Side-chain changes in a minibinder against a Thermotogota anti-sigma factor antagonist

The target is an anti-sigma factor antagonist from Thermotogota: MNDLKIQSKTEEKRVIVYISGDIDAYHSPKLKEEMDTFVNGELSDIALDLSDVPYIDSAGLGTLVSILRETRNAKKALKLVGLRQNIKRIFEMTRLDKIFDVYDTLEESAVGNKRVGGSY

The starting design is a minibinder of 89 residues: MLKFRLSKDEDGVFFYEFKGVKFHVFRFPFEEELIFNVLAQTKDRNLLIMAEFDEDGYLKELKSNKKNTEKAIERVKKVLEELGVKVID

Structure prediction before any mutation:
């Protein structure tokens, strides 16, 4: 079990939230609480960098779905960045890749979405 | 018979636990369709089993994120059947 760490950085028109560690039943309450601050914050574009997340369980996936729901209710964009291959396969299996905007890199997430191949 | 409830009037994530299987049910409207998943976990924290249902509530498919999981899939299927889930071929 890897402890969850959350850091953020504000860029021009978005907040980038860097996550490292496990997103599981134990860590999900902290993740949800911290993401609520960004959902209620000033910026409408939130990039969640998951490149240092080696593990997500079913509770963690549920927490991400709950965060997405609240982000959309707030009329904001939530973008997931850098899913590791094992986690990307889980998103594909569960069809969560159809409801989340998923990108390989922060650069790609800044200029478009996965459905259109980037809009510059 | 315990009916596996899928709340059509509530969006969200629901948790159930029955006979050592933890279920998370994702119901999320997306554009013009309803995304619905039932995720099951057992003792192996690295094993995730997804149950896909048709619109009538029959179990269509069980998938896992790992190979060689036939025993765990069969266990989850039996637990779902005990909860009253109907299976199609």
């Amino acid at each position: 079990m890897n402890d969850l760490k959350i850091q953020s950085k504000t860029e021009e028109k978005r907040v980038i939230v860097y996550i490292s560690g496990d997103i599981d039943a134990y860590h999900s309450p902290k993740l949800k609480e911290e993401m609520d601050t960004f959902v209620n914050g000033e910026l409408s574009d939130i990039a969640l960098d998951l490149s240092d997340v080696p593990y997500i369980d079913s509770a963690g996936l549920g927490t991400l779905v709950s965060i997405l729901r609240e982000t959309r209710n707030a009329k904001k964009a939530l973008k997931l960045v850098g899913l590791r291959q094992n986690i990307k396969r889980i998103f594909e299996m569960t069809r969560l890749d159809k409801i989340f905007d998923v990108y390989d890199t922060l650069e790609e997430s800044a200029v478009g979405n996965k459905r259109v191949g980037g809009s510059y | 018979m315990l009916k596996f409830r899928l709340s059509k009037d509530e969006d969200g994530v629901f948790f159930y636990e029955f006979k050592g299987v933890k279920f998370h049910v994702f119901r999320f409207p997306f554009e013009e369709e309803l995304i619905f998943n039932v995720l099951a976990q057992t003792k192996d924290r690295n094993l995730l089993i997804m149950a896909e249902f048709d619109e009538d509530g029959y179990l269509k498919e069980l998938k896992s994120n790992k190979k060689n999981t036939e025993k765990a899939i069969e266990r989850v299927k039996k637990v779902l059947e005990e909860l009253g889930v109907k299976v199609i071929d």

The site is mostly helical, formed by the target's Ser58 to Arg72 and Ile90 to Ile99, with loop residues Asp22, Tyr55 and Asp57 at one edge. The binder covers this surface with side chains from its strands and adjoining loops. All structures and binding effects described here are computed predictions, not measurements. Each candidate is made from the best design so far, called the baseline, and is compared with it.

The first candidate carries L48F, on the binder's fifth strand, where leucine rests against the target's Ser58, Ile90 and Met93. It ranks about level with the baseline and is not kept. Phenylalanine retains Ile90 but trades the other contacts for Asp57, so the larger ring seems to shift the packing without improving it.

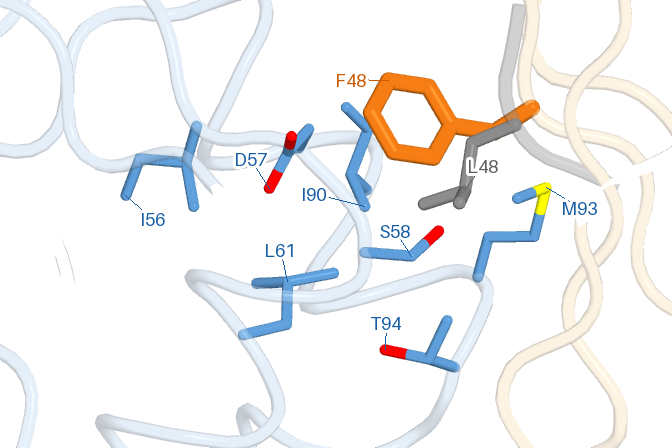
L48F is shown with the old side chain in gray, the new one in orange and target residues in blue, including Asp57, Ser58, Ile90 and Met93. Dashes in these pictures mark polar contacts in a single prediction; some don't hold up in repeat predictions, and the text doesn't count them.

L39V shortens a fourth-strand leucine that touches the target's Ser58 and Thr94. The modelled interaction is essentially unchanged, and the baseline stays. Valine reaches only Ser58, and binder Leu48 loses target Met93, losses that appear tolerable.

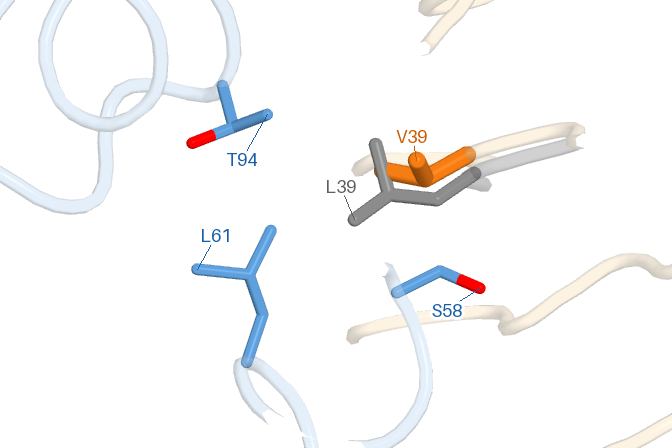
L39V is shown beside target Ser58, Leu61 and Thr94.

E52Q removes the charge from a fifth-strand glutamate that only grazes the target's Arg95. The candidate scores about the same and is set aside. Glutamine is just as peripheral, while binder Phe28 gains contact with target Leu96. The charge probably contributes little in this pose.

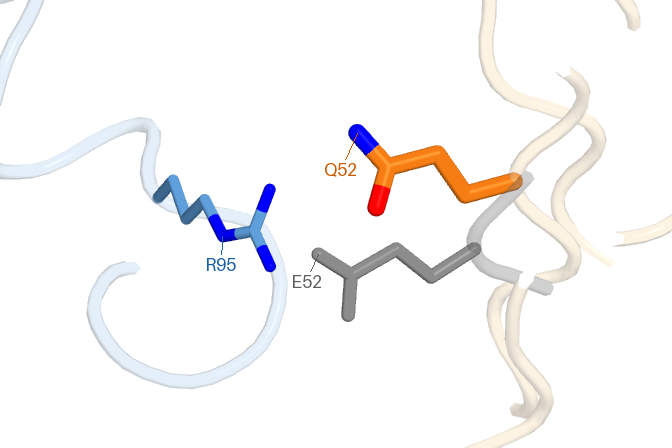
E52Q is shown with target Arg95.

L39I moves the branch point of the binder side chain lying against target Ser58 and Thr94. The ranking hardly moves, so leucine remains. Isoleucine holds the same partners, as might be expected from its similar size and chemistry, and binder Leu48 exchanges target Met93 for Asp57.

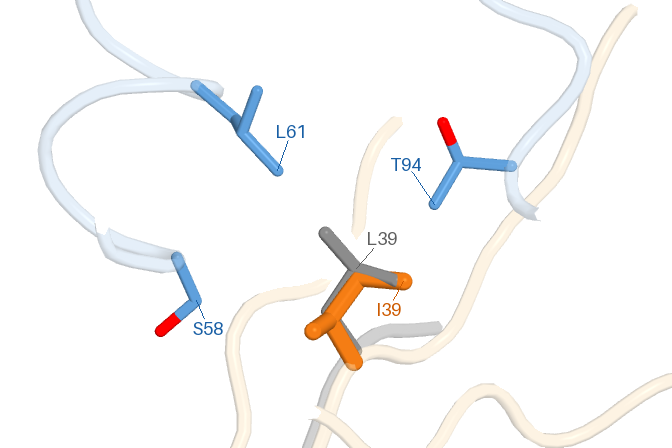
Target Ser58, Leu61 and Thr94 are drawn around L39I.

On the sixth strand, S64I replaces a serine in marginal contact with the target's Met93. This candidate scores far below the baseline. No reliable placement of the binder emerges, so contacts cannot explain the drop. One possibility is that a bulky, branched side chain disturbs the binder's own structure here.

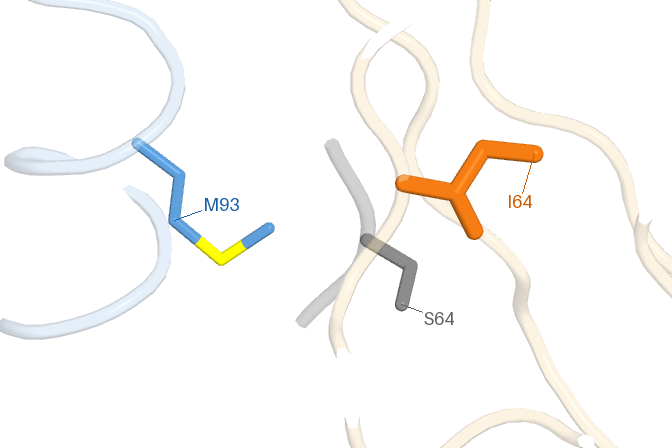
S64I is shown near target Met93.

L39Y puts a large aromatic residue in place of the leucine that meets target Ser58 and Thr94. The modelled interaction gets weaker. Tyrosine touches the same residues, which leaves the cause unclear, though its long, rigid side chain may fit the space less comfortably.

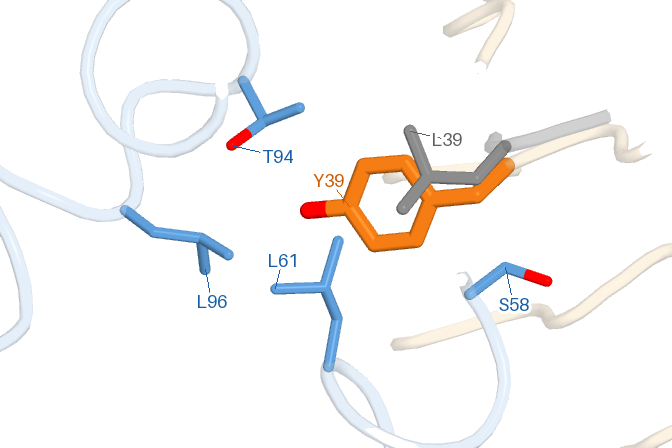
L39Y appears with target Ser58, Leu61, Thr94 and Leu96.

R45P alters a binder loop. Arginine there forms a salt bridge with the target's Asp22, lies against Tyr55 and hydrogen-bonds to that tyrosine through its own backbone. The candidate ranks lower. Proline preserves the Tyr55 contacts but cannot pair with Asp22, a likely reason for the decline. Elsewhere, binder Gln41 gains a hydrogen bond to Tyr55, while binder Phe26, Gln41 and Leu48 lose their packing against target Val65, Asp57 and Ser58, respectively.

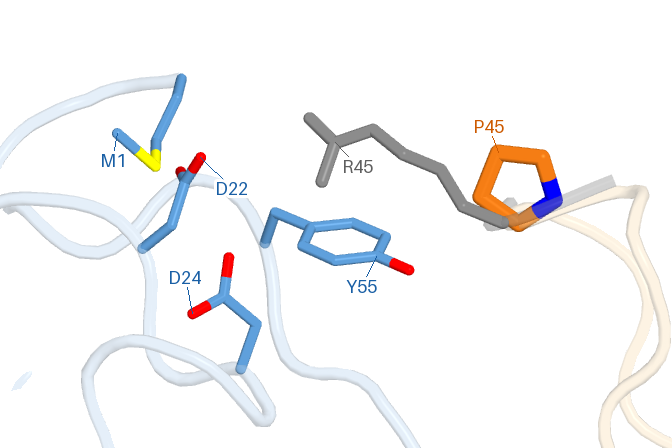
R45P is shown with target Asp22, Asp24 and Tyr55.

R45W exchanges the same arginine, the partner of target Asp22 and Tyr55, for tryptophan. The predicted interaction becomes much weaker, and the binder's position is uncertain. Loss of the positive charge may be compounded by a broad ring that is hard to accommodate.

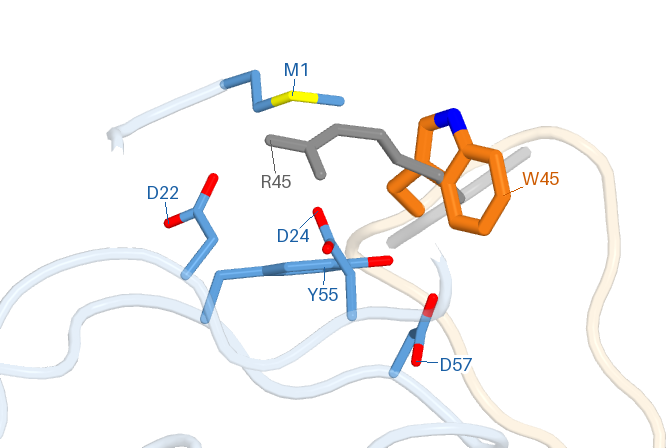
R45W appears among target Asp22, Asp24, Tyr55 and Asp57.

K63E reverses the charge of a sixth-strand lysine that leans on the target's Met93. It scores on a par with the baseline and is not adopted. Glutamate also touches Met93, suggesting that this contact relies on the side chain's carbon stem more than on its charged tip.

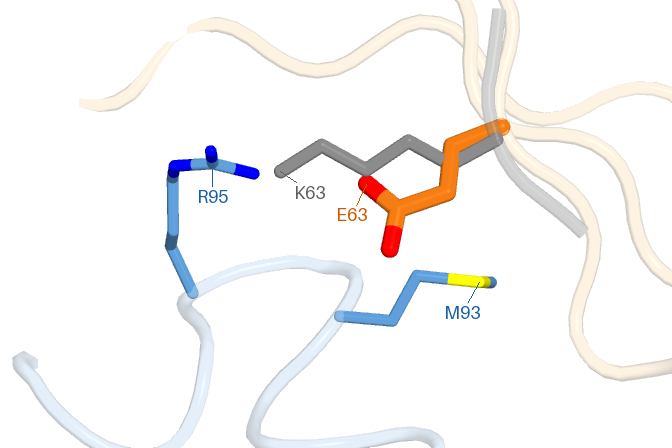
K63E is shown beside target Met93 and Arg95.

L39H brings a polar ring to the spot where binder leucine contacts target Ser58 and Thr94. There is no clear change in rank, and the baseline stands. Histidine keeps those contacts and adds a hydrogen bond to Ser58, but binder Gln41 loses its bond to that serine's side chain, and binder Leu48 loses target Ile90. The new bond may simply replace the old one.

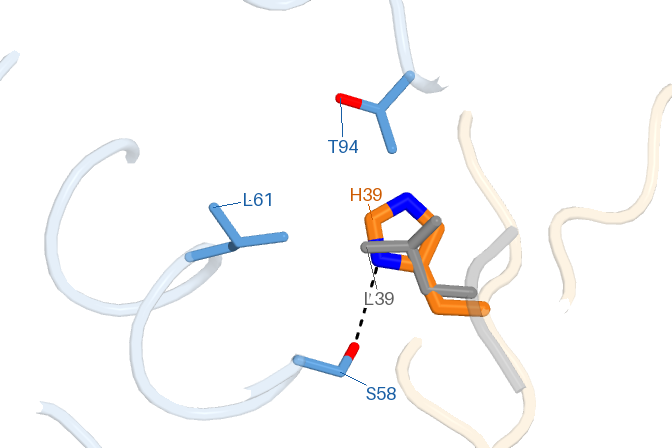
L39H is drawn with target Ser58, Leu61 and Thr94.

N46W enlarges a loop asparagine that just brushes the target's Tyr55. The candidate ranks far lower and yields no dependable bound arrangement. So faint an original contact does not account for this. Asparagine can adopt backbone shapes that most residues disfavor, so it may support the loop that presents binder Arg45.

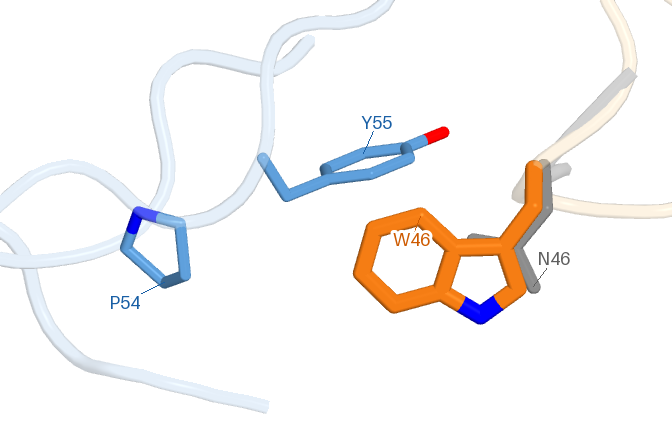
N46W is shown near target Pro54 and Tyr55.

L39A cuts the side chain facing target Ser58 and Thr94 down to a methyl group. It scores below the baseline. Alanine scarcely reaches Ser58 and no longer meets Thr94. With valine, isoleucine and histidine tolerated but alanine and tyrosine penalized, the position seems to prefer medium size.

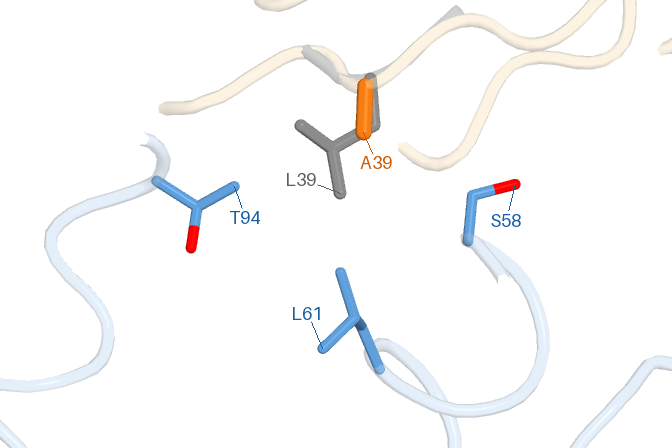
L39A appears beside target Ser58, Leu61 and Thr94.

R45Y places tyrosine where the binder's arginine engages target Asp22 and Tyr55. The modelled interaction weakens. The backbone hydrogen bond and the packing with Tyr55 survive, and only the salt bridge disappears, which points to the charge pair as a real contributor to the prediction.

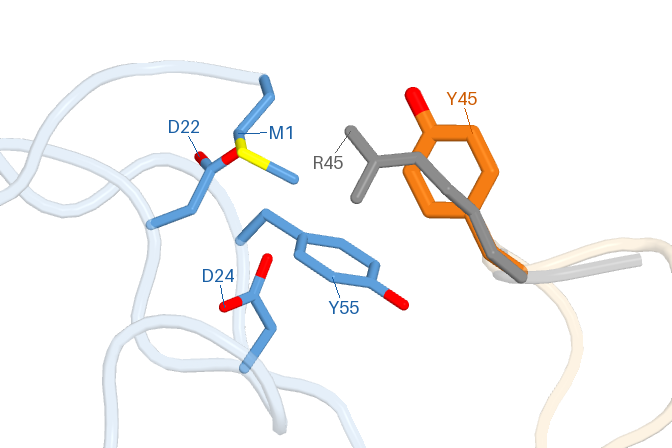
Target Asp22, Asp24 and Tyr55 are drawn with R45Y.

On the third strand, F28L replaces a phenylalanine lying against the target's Leu68, Arg69, Arg72 and Ile99. The candidate ranks higher and becomes the baseline. Leucine gives up those partners and touches target Arg95, while binder Glu31 picks up Ile99. The contacts alone do not explain the gain, but a smaller, more flexible side chain may let this end of the binder settle differently.

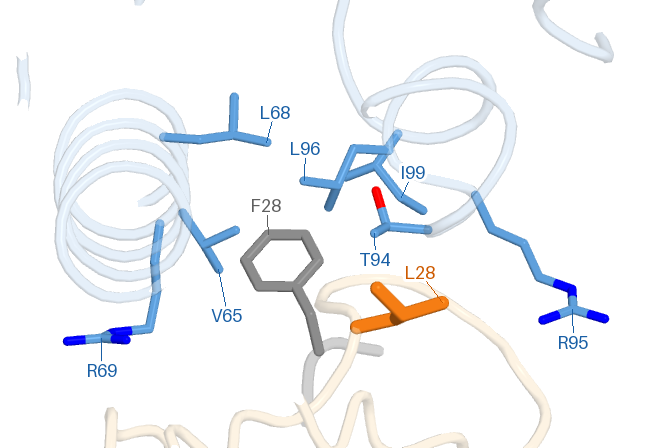
F28L is shown with target residues including Leu68, Arg69, Arg95 and Ile99.

With F28L in place, H24Q changes a third-strand histidine that hydrogen-bonds to the target's Ser58 and sits against Ser58 and Ala59. It scores below the new baseline. Glutamine still touches Ser58 but loses the hydrogen bond and Ala59, although binder Phe26 gains target Leu96. The rigid ring probably positions its polar atoms better than a flexible amide does.

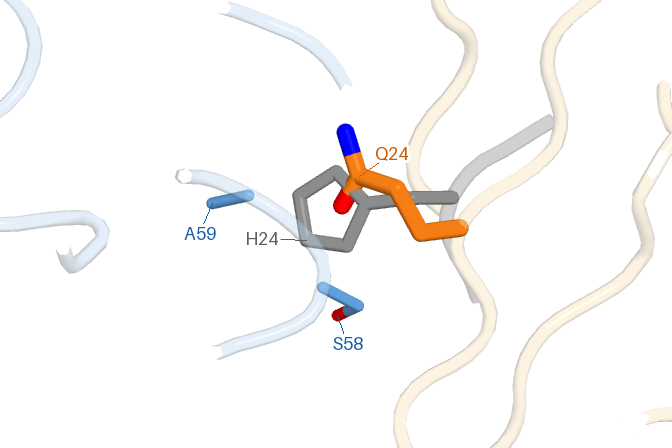
H24Q is shown beside target Ser58 and Ala59.

R45G removes the side chain of the binder's loop arginine, which pairs with target Asp22 and rests against Tyr55. The candidate ranks far below the baseline, and the binder cannot be placed with confidence. Glycine can supply neither the salt bridge nor side-chain packing, and it may also loosen the loop, which could explain why it fares worse than proline or tyrosine here.

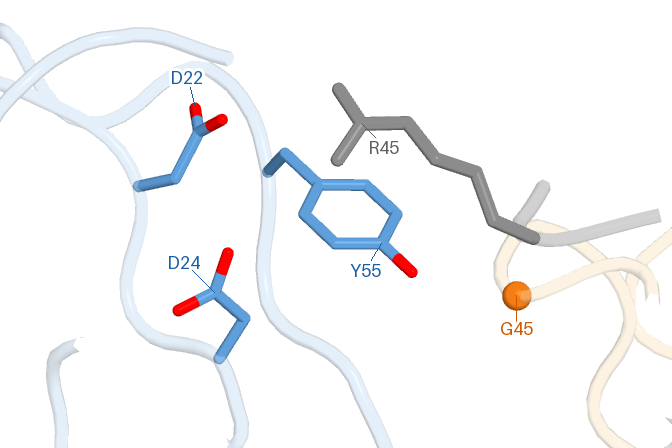
R45G is shown with target Asp22, Asp24 and Tyr55.

Q41E makes an acid of the fourth-strand glutamine that touches target Asp57 and Ser58 and hydrogen-bonds to the serine's backbone and side chain. The computed interaction gets weaker. Glutamate keeps the hydrogen bonds but brings a negative charge close to Asp57. Since the shape hardly changes, repulsion is the likely cause.

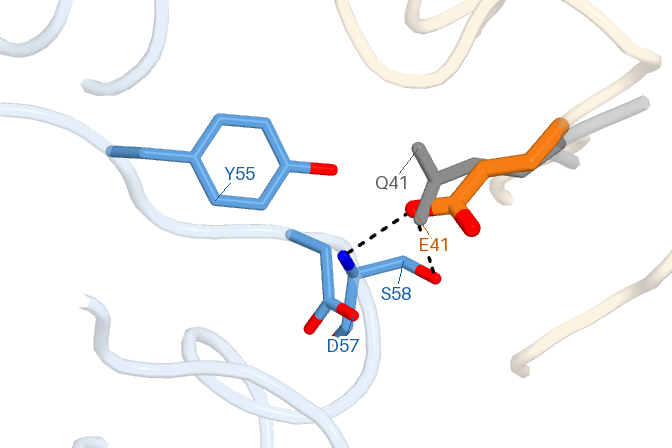
Q41E appears with target Tyr55, Asp57 and Ser58.

D11L substitutes leucine for a loop aspartate that, in the current baseline, rests on the target's Arg69 and hydrogen-bonds to it through the binder backbone. The candidate scores far above the baseline, and D11L is carried forward with F28L. Leucine leaves Arg69 for target Leu68 and Ile99, plausibly burying a hydrophobic patch that a carboxylate suits poorly. Nearby contacts also rearrange and may share in the gain: binder Phe30 now meets target Arg95, Lys98 and Ile99, while binder Leu28 loses Arg95 and binder Pro29 loses target Val65 and Ile99.

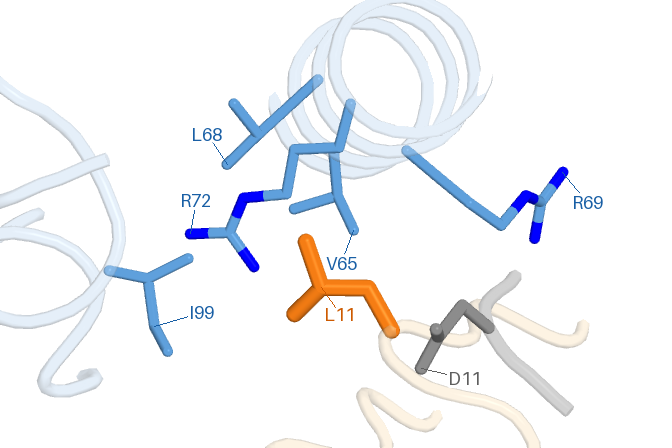
D11L is shown with the old binder laid onto the new pose, beside target Val65, Leu68, Arg69, Arg72 and Ile99.

H24Q is then applied to the D11L/F28L baseline, where histidine still bonds to target Ser58 and contacts Ser58 and Ala59. It ranks far lower, so histidine stays. Glutamine again retains only its packing against Ser58. Binder Phe30 loses target Arg95, binder Glu33 loses its salt bridge to that arginine, binder Leu48 moves from target Ile90 to Met93, and binder Met50 gains target Thr94. These wider shifts suggest that histidine helps set the seating of the whole binder.

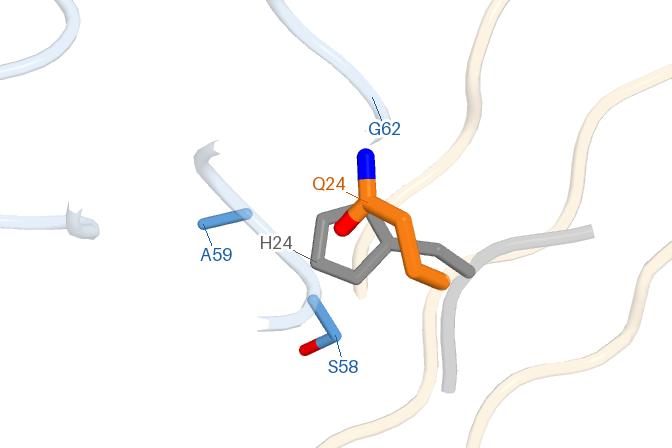
H24Q is drawn with target Ser58, Ala59 and Gly62.

The best design is D11L/F28L, which ranks far above the start and has a confidently predicted interface: MLKFRLSKDELGVFFYEFKGVKFHVFRLPFEEELIFNVLAQTKDRNLLIMAEFDEDGYLKELKSNKKNTEKAIERVKKVLEELGVKVID

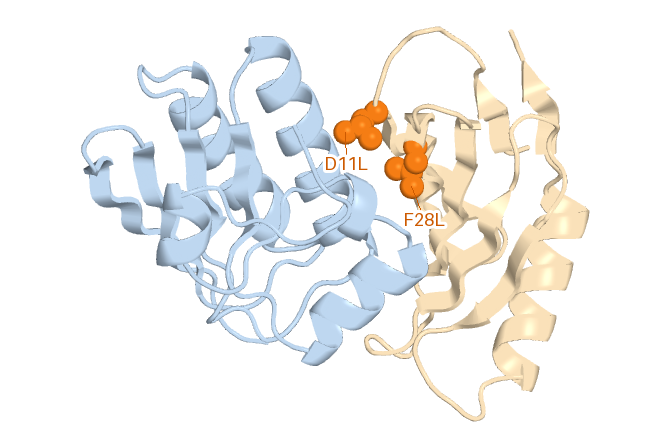
The whole complex is shown with the target in pale blue, the binder in pale orange and the substituted side chains, Leu11 and Leu28, as orange spheres.

The predictions favor hydrophobic cover for the target's helical surface. In the final model, binder Leu11 meets target Leu68 and Ile99, binder Leu28 and Phe30 also reach Ile99, and binder Val13 and Phe26 cover target Gly62 and Val65. Leucine is preferred to phenylalanine at position 28 and, on that background, strongly preferred to aspartate at position 11. Binder Glu33 and Glu52 form salt bridges with target Arg95, though neither bridge is tested in isolation.

At the polar edge, the predictions favor binder His24 and a neutral Gln41 hydrogen-bonding to target Ser58, with binder Arg45 pairing with target Asp22 and lying against Tyr55. Binder position 39 does best with a medium-sized side chain, while positions 48 and 63, near target Ile90 and Met93, tolerate the substitutions tried without benefit. The changes to avoid are glutamine at 24, alanine or tyrosine at 39, a negative charge at 41, loss of arginine at 45, and bulky replacements for Asn46 or Ser64, even though these last residues hardly contact the target.